Biochemist: How does the starting antibody Fv sit on its target, barley non-specific lipid-transfer protein 1?

Target: LNCGQVDSKMKPCLTYVQGGPGPSGECCNGVRDLHNQAQSSGDRQTVCNCLKGIARGIHNLNLNNAASIPSKCNVNVPYTISPDIDCSRIY

Starting design: VH: QVQLVQSGAEVKKPGASVKVSCKASGYDFRYRDMHWVRQAPGQGLEWMGYIIIFFDTANYHQNFKDRVTMTRDTSISTAYMELSRLRSDDTAVYYCARLQLKGGYQSSLDPWGQGTTVTVSS VL: DIVMSQSPSSLSASVGDRVTITCKSSQSIYNSNYNRNDLAWYQQKPGKSPKLLIYWASNRESGVPDRFSGSGSGTDFTLTISSLQPEDFATYYCQQDLRLSTFGQGTKLEIK

This is the structural model for those sequences.
């Protein structure tokens, strides 16, 4: 896994994380695909750091919408998606 | 050192297009939005839009959305703004500007490129 | 669009003066998601690119002298220069970035 792949999977979430309706089915599929592909602690660390970069790089990120993606998509993500993720605690 | 270096001045006729480049250095180009702002002679700043680099997704001001295209090439850390169907009132200095982070949160435009003068005349 | 109206459009002042420039938005630019006002101030000298002075209404950018300060919230914002220096004669712009960024029309500060 690399951040190019993470960016590609997360692109469908853009409207939602900017305050729009959703998350869409494509957004949820992207998050689920990343969750399922992250088989090692190294993969999970990589995904976490890439998501942090995306959250920091989105103009006027809607914090509540971004944080809600895992629960609304029924995906167990062990951190809050935000510009402040602490990726050092991901195993 | 963070720098944005823009392409050189252009002289165009009405109806033509112009494509201005903005080469970034000194930071991770992929994860910082690039904004485009123009300034007509003797006038104020006019925001044109921005591009989300990692998603290749642009958002345009309504006044430009049917004539402007913002793109990028991440392999050479370069953003582009193309304005089509040029009119004499498109004569302006065109700036690229990076959206800055403070503590991991987006703040304001810093730095700005040096500007590209585009002159549209018959 | 959120309209940004600056006042005054121009002013003349002397070195050492205290100068106040105001910026009013047509609607609140308070960002409740981040508990901040998405308002920036820029300085532009003739023939030069704009330079960021203030972000989030009141935070000074690194390297900006202490004589520059920003204040305000909601719809009403102020840039203050507490003791004007020769290098401060320029045009000043406010910018909102809550929704599809817009700039004020500018305030030209000239030497008296």
């Amino acid at each position: 896994l690399n951040c190019g792949q993470v960016d590609s999977k997360m692109k469908p979430c853009l409207t939602y994380v900017q305050g729009g309706p959703g998350p869409s089915g494509e957004c949820c599929n992207g998050v689920r695909d990343l969750h399922n592909q992250a088989q090692s602690s190294g993969d999970r660390q990589t995904v976490c750091n890439c998501l942090k970069g995306i959250a920091r790089g989105i103009h006027n990120l809607n914090l509540n919408n971004a944080a809600s993606i895992p629960s609304k998509c029924n995906v167990n993500v062990p951190y809050t998606i935000s510009p402040d993720i602490d990726c050092s605690r991901i195993y | 050192q963070v720098q944005l270096v823009q392409s050189g001045a252009e002289v165009k006729k009405p109806g033509a297009s112009v494509k201005v480049s903005c080469k970034a250095s000194g930071y991770d180009f992929r994860y910082r939005d690039m904004h485009w702002v123009r300034q007509a002679p003797g006038q104020g700043l006019e925001w044109m839009g921005y591009i989300i680099i990692f998603f290749d997704t642009a958002n345009y001001h309504q006044n430009f959305k049917d004539r402007v295209t913002m793109t990028r090439d991440t392999s050479i850390s370069t953003a582009y703004m193309e304005l089509s169907r040029l009119r004499s009132d498109d004569t302006a200095v065109y700036y690229c500007a990076r959206l800055q982070l403070k503590g991991g949160y987006q703040s304001s435009l810093d730095p700005w490129g040096q500007g590209t003068t585009v002159t549209v005349s018959s | 669009d959120i309209v940004m109206s600056q006042s005054p459009s121009s002013l003349s002042a002397s070195v050492g003066d205290r100068v106040t420039i105001t910026c009013k938005s047509s609607q609140s630019i308070y960002n409740s998601n981040y508990n901040r006002n998405d308002l920036a101030w820029y300085q532009q000298k003739p023939g030069k690119s704009p330079k960021l002075l203030i972000y989030w209404a009141s935070n000074r950018e690194s390297g900006v002298p202490d004589r520059f300060s920003g204040s305000g919230s909601g719809t009403d914002f102020t840039l203050t220069i507490s003791s004007l220096q020769p290098e401060d004669f320029a045009t000043y712009y406010c910018q909102q970035d809550l929704r599809l960024s817009t700039f004020g029309q500018g305030t030209k500060l000239e030497i008296k």

Structural biologist: It covers a patch of helices and loops. HC and LC mark the binder's heavy and light chains, with each chain numbered sequentially. HC Phe54 and Phe55 lie against a largely hydrophobic surface including target Met10, Leu14, Ile54 and Ile58. HC Arg30 and Tyr31 engage target Asp7, HC Tyr105 reaches target Pro83 and Asp84, and both chains meet target His59 and Asn60. All structures and outcomes here are computed, so experiments might tell a different story.

Biochemist: Would you expect LC asparagine 31 to histidine to destabilise the complex?

Structural biologist: Yes, it is predicted to be far less stable. The asparagine hydrogen-bonds to target Asn60. With histidine, the binding arrangement is too uncertain to say what replaces that bond. The starting design remains the running best.

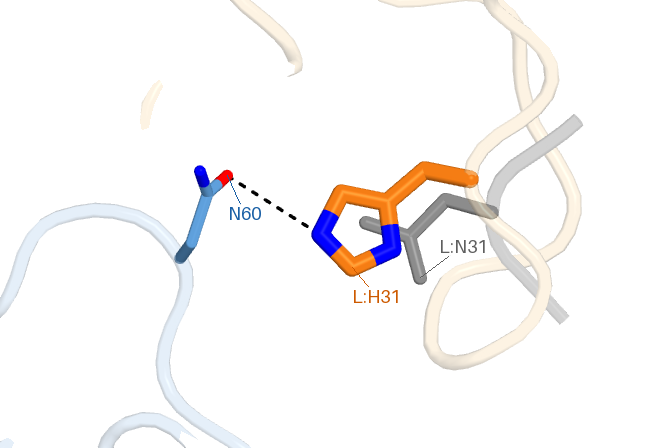
LC asparagine 31 to histidine beside target Asn60, with the old side chain gray, the new one orange and the target blue. Throughout, dashed lines are the polar contacts of just the one model drawn; a bond that most other predictions lack is treated as absent in the text.

Biochemist: Does LC leucine 98 to tyrosine weaken the interaction?

Structural biologist: Yes, the modelled interaction weakens, so leucine stays. Both residues bond to target Asn60 through their backbone, leaving the loss unexplained by contacts.

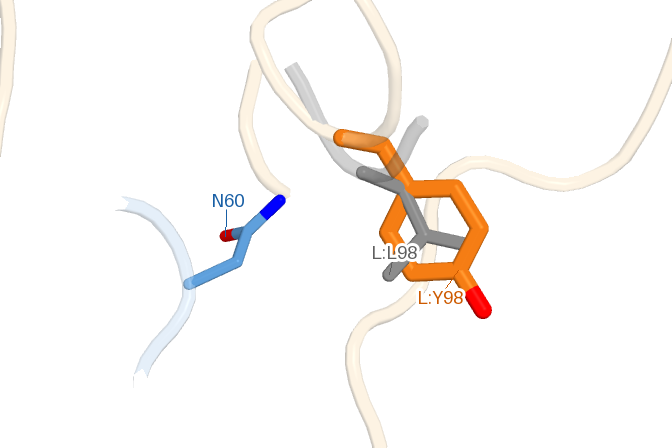
LC leucine 98 to tyrosine beside target Asn60.

Biochemist: With LC asparagine 33 to glutamine and LC serine 101 to threonine, should the design keep, gain or lose binding?

Structural biologist: It is predicted to gain binding, and becomes the running best. Like asparagine, the longer glutamine bonds to the backbone of target Leu61 and Leu63 and rests against Asn62 and Leu63. LC 101 has no lasting target contact either way, and HC Gln106 loses a bond to the target His59 backbone. Nothing here accounts for the gain, and neither swap can be credited alone.

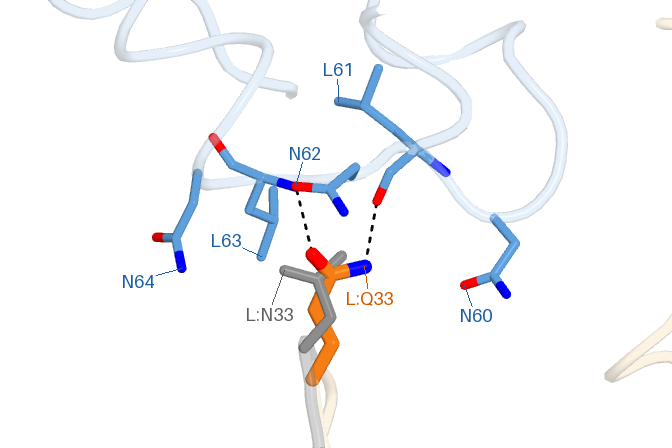
LC asparagine 33 to glutamine along target Asn60 through Asn64.

Biochemist: Might LC aspartate 97 to serine make it bind more poorly?

Structural biologist: Yes, poorer binding is expected, and the swap is dropped. Serine keeps the backbone hydrogen bond to target His59 but loses aspartate's side-chain bond and packing there, plausibly leaving that ring less supported in this design. The bond from LC Asn31 to target Asn60 also disappears.

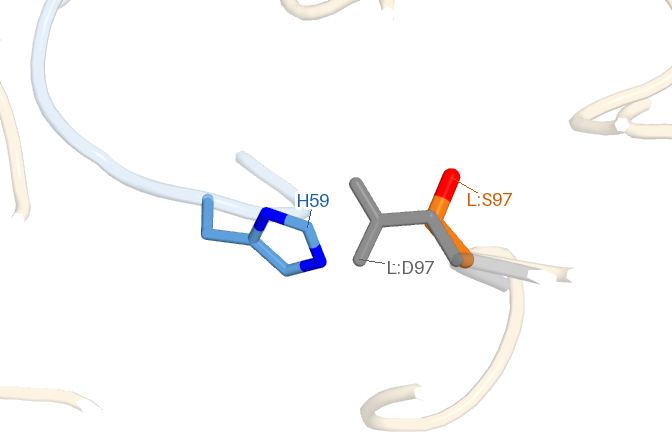
LC aspartate 97 to serine beside target His59.

Biochemist: Is binding preserved, improved or reduced following HC serine 108 to glycine with LC asparagine 59 to serine?

Structural biologist: Greatly reduced in the prediction, so the running best stands. Neither position holds the target before or after. Elsewhere, target His59 gains contacts, while HC Phe55 leaves target Ile58 and HC Tyr105 stops packing against target Asp84. The effect seems indirect, and this step cannot separate the swaps.

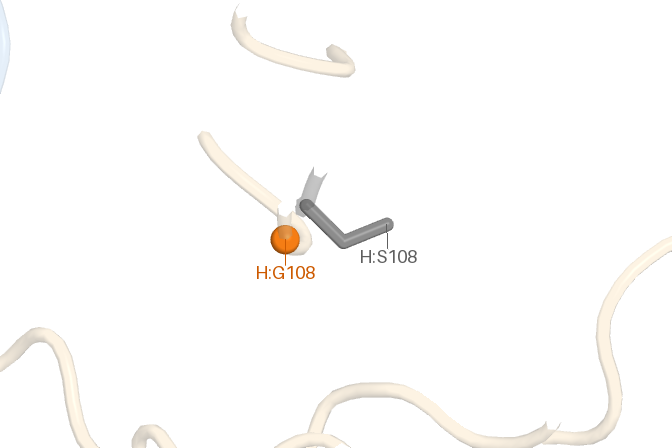
HC serine 108 to glycine, with no target residue near enough to draw.

Biochemist: Take HC aspartate 33 to valine, HC lysine 102 to serine, LC aspartate 97 to serine and LC leucine 100 to glycine. Are they predicted to strengthen or weaken binding?

Structural biologist: Predicted to strengthen it slightly, and all four carry forward. HC Val33 packs against target His59, which the aspartate only grazed. LC 97 trades its hold on that histidine for a backbone bond to target Asn60, LC 100 loses a faint touch on the histidine, and HC 102 stays out of steady contact. Meanwhile, HC His35 gains packing and a hydrogen bond with target His59. The HC may be taking over that ring, making LC Asp97 dispensable.

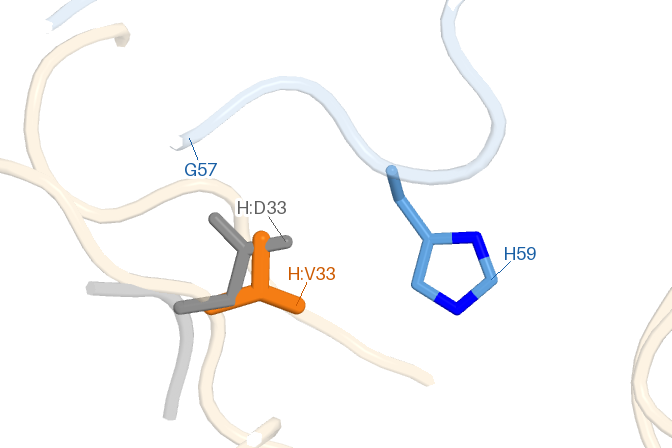
HC aspartate 33 to valine near target Gly57 and His59.

Biochemist: Would you expect HC serine 108 to glycine, by itself, to destabilise this complex?

Structural biologist: No, the complex is predicted to be stabilised, giving a new running best. Neither residue has a steady target contact, but LC Gln33 gains a hydrogen bond to target Asn62 and packing against Asn64. Glycine's flexibility may let the binder settle differently. The earlier loss could reflect its LC partner swap or the different background.

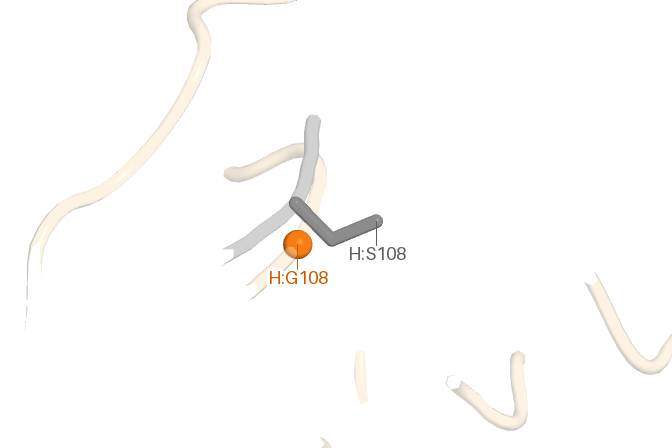
HC serine 108 to glycine, with no target residue within drawing range.

Biochemist: Does LC glutamine 33 to tyrosine with LC leucine 98 to serine weaken the interaction?

Structural biologist: Yes, the computed interaction weakens, and neither is kept. Tyrosine packs against target Leu63 and Asn64 and bonds to Asn64, but gives up glutamine's bonds to their backbone and to Asn62. LC Ser98 retains the backbone bond to target Asn60. An amide may suit this exposed backbone better, though either swap could be responsible.

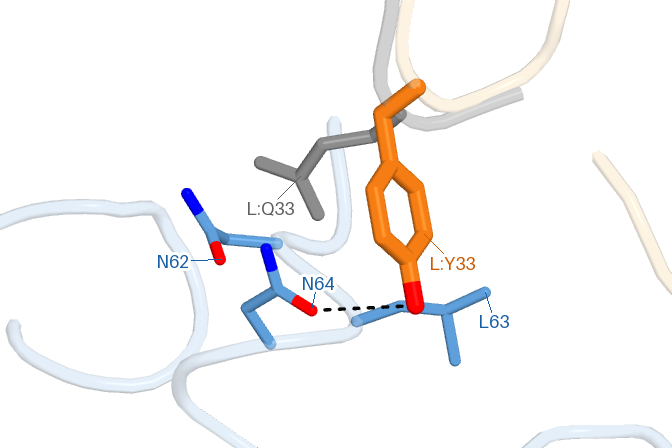
LC glutamine 33 to tyrosine beside target Asn62, Leu63 and Asn64.

Biochemist: Should a design with HC isoleucine 52 to methionine and HC glycine 104 to tyrosine keep, gain or lose binding?

Structural biologist: It is expected to lose binding, so both are set aside. Methionine extends isoleucine's contact with target Leu14 to Gln18, Ile58 and His59. Tyrosine lies against target Arg56, Pro83 and Asp84, where glycine hardly reached. However, HC Tyr31 lets go of target Asp7, so the new contacts may come at the expense of established ones.

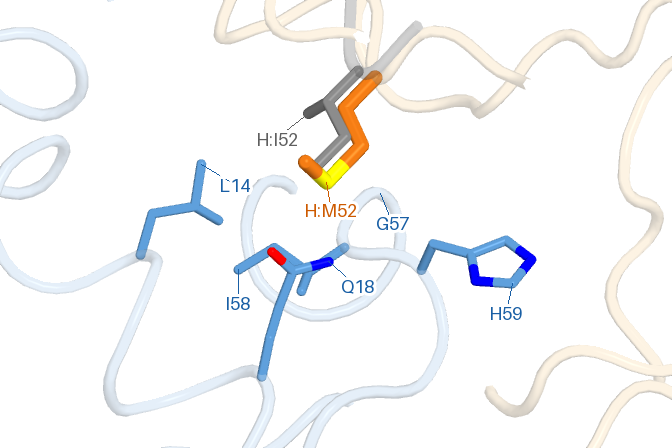
HC isoleucine 52 to methionine among target Leu14, Gln18, Ile58 and His59.

Biochemist: Might binding be poorer with HC phenylalanine 54 to lysine, HC phenylalanine 55 to isoleucine, HC leucine 101 to glutamine and LC serine 97 to valine?

Structural biologist: Yes, far poorer binding is expected, and none carries forward. Lysine forms a salt bridge with target Asp7 but loses Gly57 and Ile58, while isoleucine no longer packs against target Met10, Lys11 or Ile58. Glutamine replaces packing against target Arg56 with a bond to its backbone, and valine loses the bond to target Asn60. Losing aromatic cover over the hydrophobic patch is a plausible cause, though not an isolated one.

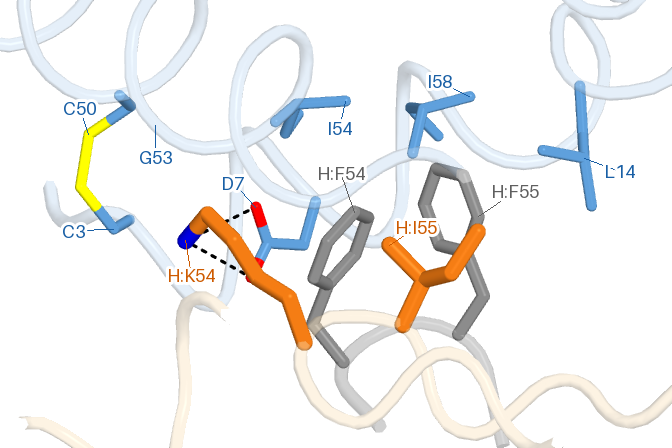
HC phenylalanine 54 to lysine and phenylalanine 55 to isoleucine near target Asp7, Leu14, Ile54 and Ile58.

Biochemist: Is binding preserved, improved or reduced after four HC swaps: isoleucine 52 to methionine, phenylalanine 55 to methionine, glycine 103 to aspartate and tyrosine 105 to glycine?

Structural biologist: Sharply reduced in the model, leaving the running best unchanged. HC Met52 again spreads beyond target Leu14, but HC Met55 loses target Asp7, Met10 and Ile58. HC Gly105 gives up target Pro83 and Asp84, and HC Asp103 loses glycine's fleeting contacts with target Arg56 and Asp84. Two rings vanish together, and either or both may matter.

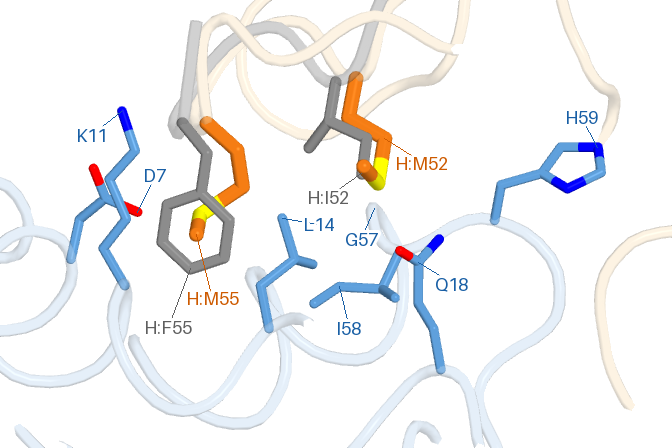
HC phenylalanine 55 to methionine and isoleucine 52 to methionine near target Asp7, Lys11, Leu14 and Ile58.

Biochemist: Are HC leucine 99 to methionine, LC glutamine 33 to asparagine, LC glutamate 61 to glutamine and LC serine 97 to aspartate together predicted to strengthen or weaken binding?

Structural biologist: Neither; predicted binding stays about the same, and the running best holds. LC Asp97 regains a hydrogen bond to target His59 as HC His35 loses its own and HC Met99 eases away from that ring. LC Asn33 keeps the bond to the target Leu63 backbone but not those to Asn62 and Asn64. LC 61 remains off the interface. Gains and losses may cancel.

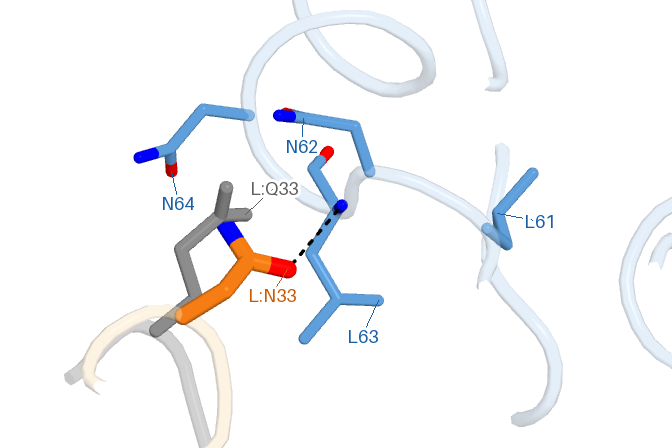
LC glutamine 33 to asparagine along target Leu61 through Asn64.

Biochemist: Would you expect HC glycine 104 to lysine with HC tyrosine 105 to glycine to destabilise the complex?

Structural biologist: Yes, a large destabilisation is predicted, and the pair is dropped. Lysine adds a salt bridge to target Asp84, but tyrosine's packing against Pro83 and Asp84 and its hydrogen bond are gone. HC Val33 and His35 also release target His59. Both steps removing this tyrosine fare badly, suggesting it is an anchor, although neither removes it alone.

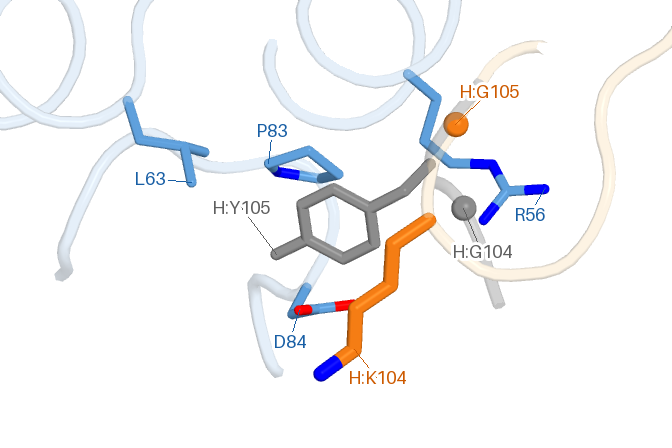
HC glycine 104 to lysine and tyrosine 105 to glycine near target Arg56, Leu63, Pro83 and Asp84.

Biochemist: Does HC tyrosine 50 to glutamine with HC glutamine 106 to tyrosine weaken the interaction?

Structural biologist: Yes, the modelled interaction is much weaker, so neither stays. HC Gln50 loses the bond to target Gln18 and the packing against His59. HC Tyr106 lies along target Arg56 through His59 but abandons glutamine's bonds to Asn60. HC Val33 and His35 lose target His59 too, so disruption around that ring may outweigh the added packing.

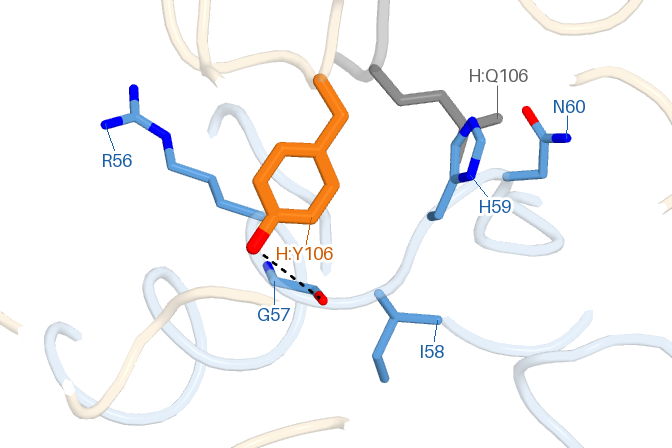
HC glutamine 106 to tyrosine along target Arg56 through Asn60.

Biochemist: With only HC glycine 104 to tyrosine, should the design keep, gain or lose binding?

Structural biologist: The prediction is a probable loss, so glycine stays. The ring turns glancing contact into packing against target Arg56, Pro83 and Asp84. Yet HC Tyr105 stops packing against target Asp84, and HC Gln106 against target Asn60, so it may crowd its neighbours.

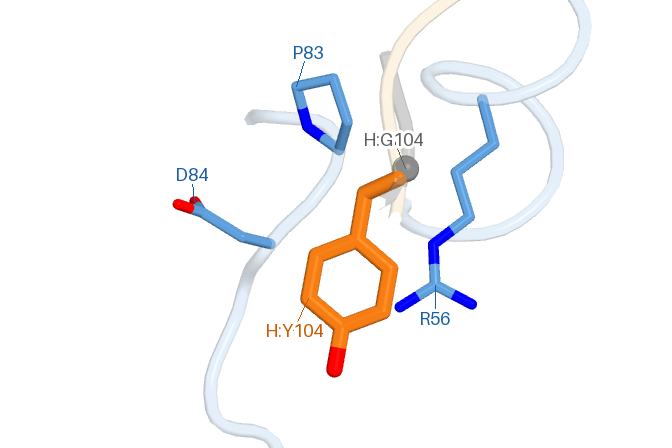
HC glycine 104 to tyrosine beside target Arg56, Pro83 and Asp84.

Biochemist: Might HC isoleucine 52 to leucine make it bind more poorly?

Structural biologist: No, similar binding is expected, and isoleucine is retained. Leucine keeps target Leu14 and adds Ile58, while small contacts come and go elsewhere. Either branched hydrophobic side chain appears to fit.

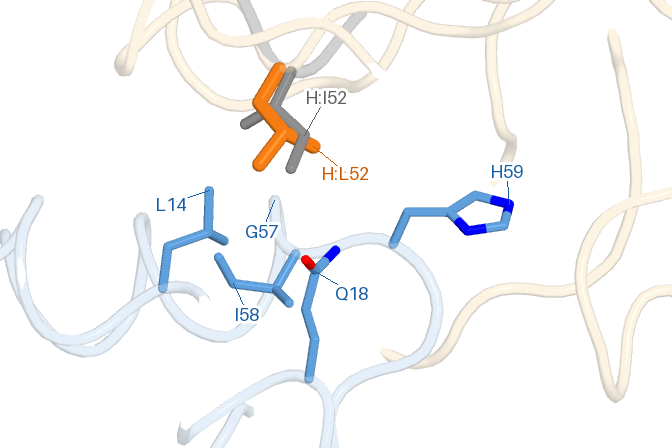
HC isoleucine 52 to leucine among target Leu14, Gln18, Ile58 and His59.

Biochemist: Which design is best overall, and what does this target want?

Structural biologist: The best carries HC Val33, Ser102 and Gly108 with LC Gln33, Ser97, Gly100 and Thr101. It is predicted to bind far better than the start, with a confidently modelled interface.

Final design: VH: QVQLVQSGAEVKKPGASVKVSCKASGYDFRYRVMHWVRQAPGQGLEWMGYIIIFFDTANYHQNFKDRVTMTRDTSISTAYMELSRLRSDDTAVYYCARLQLSGGYQSGLDPWGQGTTVTVSS VL: DIVMSQSPSSLSASVGDRVTITCKSSQSIYNSQYNRNDLAWYQQKPGKSPKLLIYWASNRESGVPDRFSGSGSGTDFTLTISSLQPEDFATYYCQQSLRGTTFGQGTKLEIK

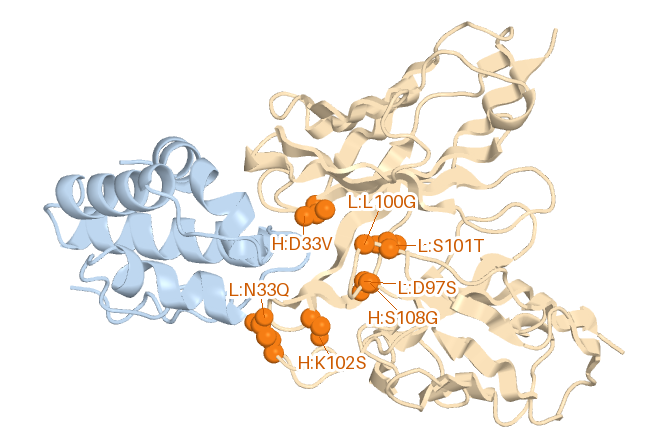
The whole final complex, with the target pale blue, the binder pale orange and side chains that differ from the start as orange spheres.

Structural biologist: The predictions favor aromatic rings at HC 54 and 55 over the hydrophobic patch, a branched aliphatic residue at HC 52, and HC Arg30 and Tyr31 pairing with target Asp7. They favor enclosing target His59 with HC Val33, His35, Tyr50 and Leu99, which supply packing and a hydrogen bond. Amides at HC 106 and LC 33 appear to suit target Asn60 through Asn64, as HC Tyr105 suits target Pro83 and Asp84. Several of these preferences are inferred from grouped swaps.

Single swaps support glycine at HC 108 and probably HC 104, and argue against histidine at LC 31 or tyrosine at LC 98. The predictions also discourage trading aromatic packing for salt bridges, stripping contacts from target His59 without replacing them, and adding bulk that displaces existing contacts.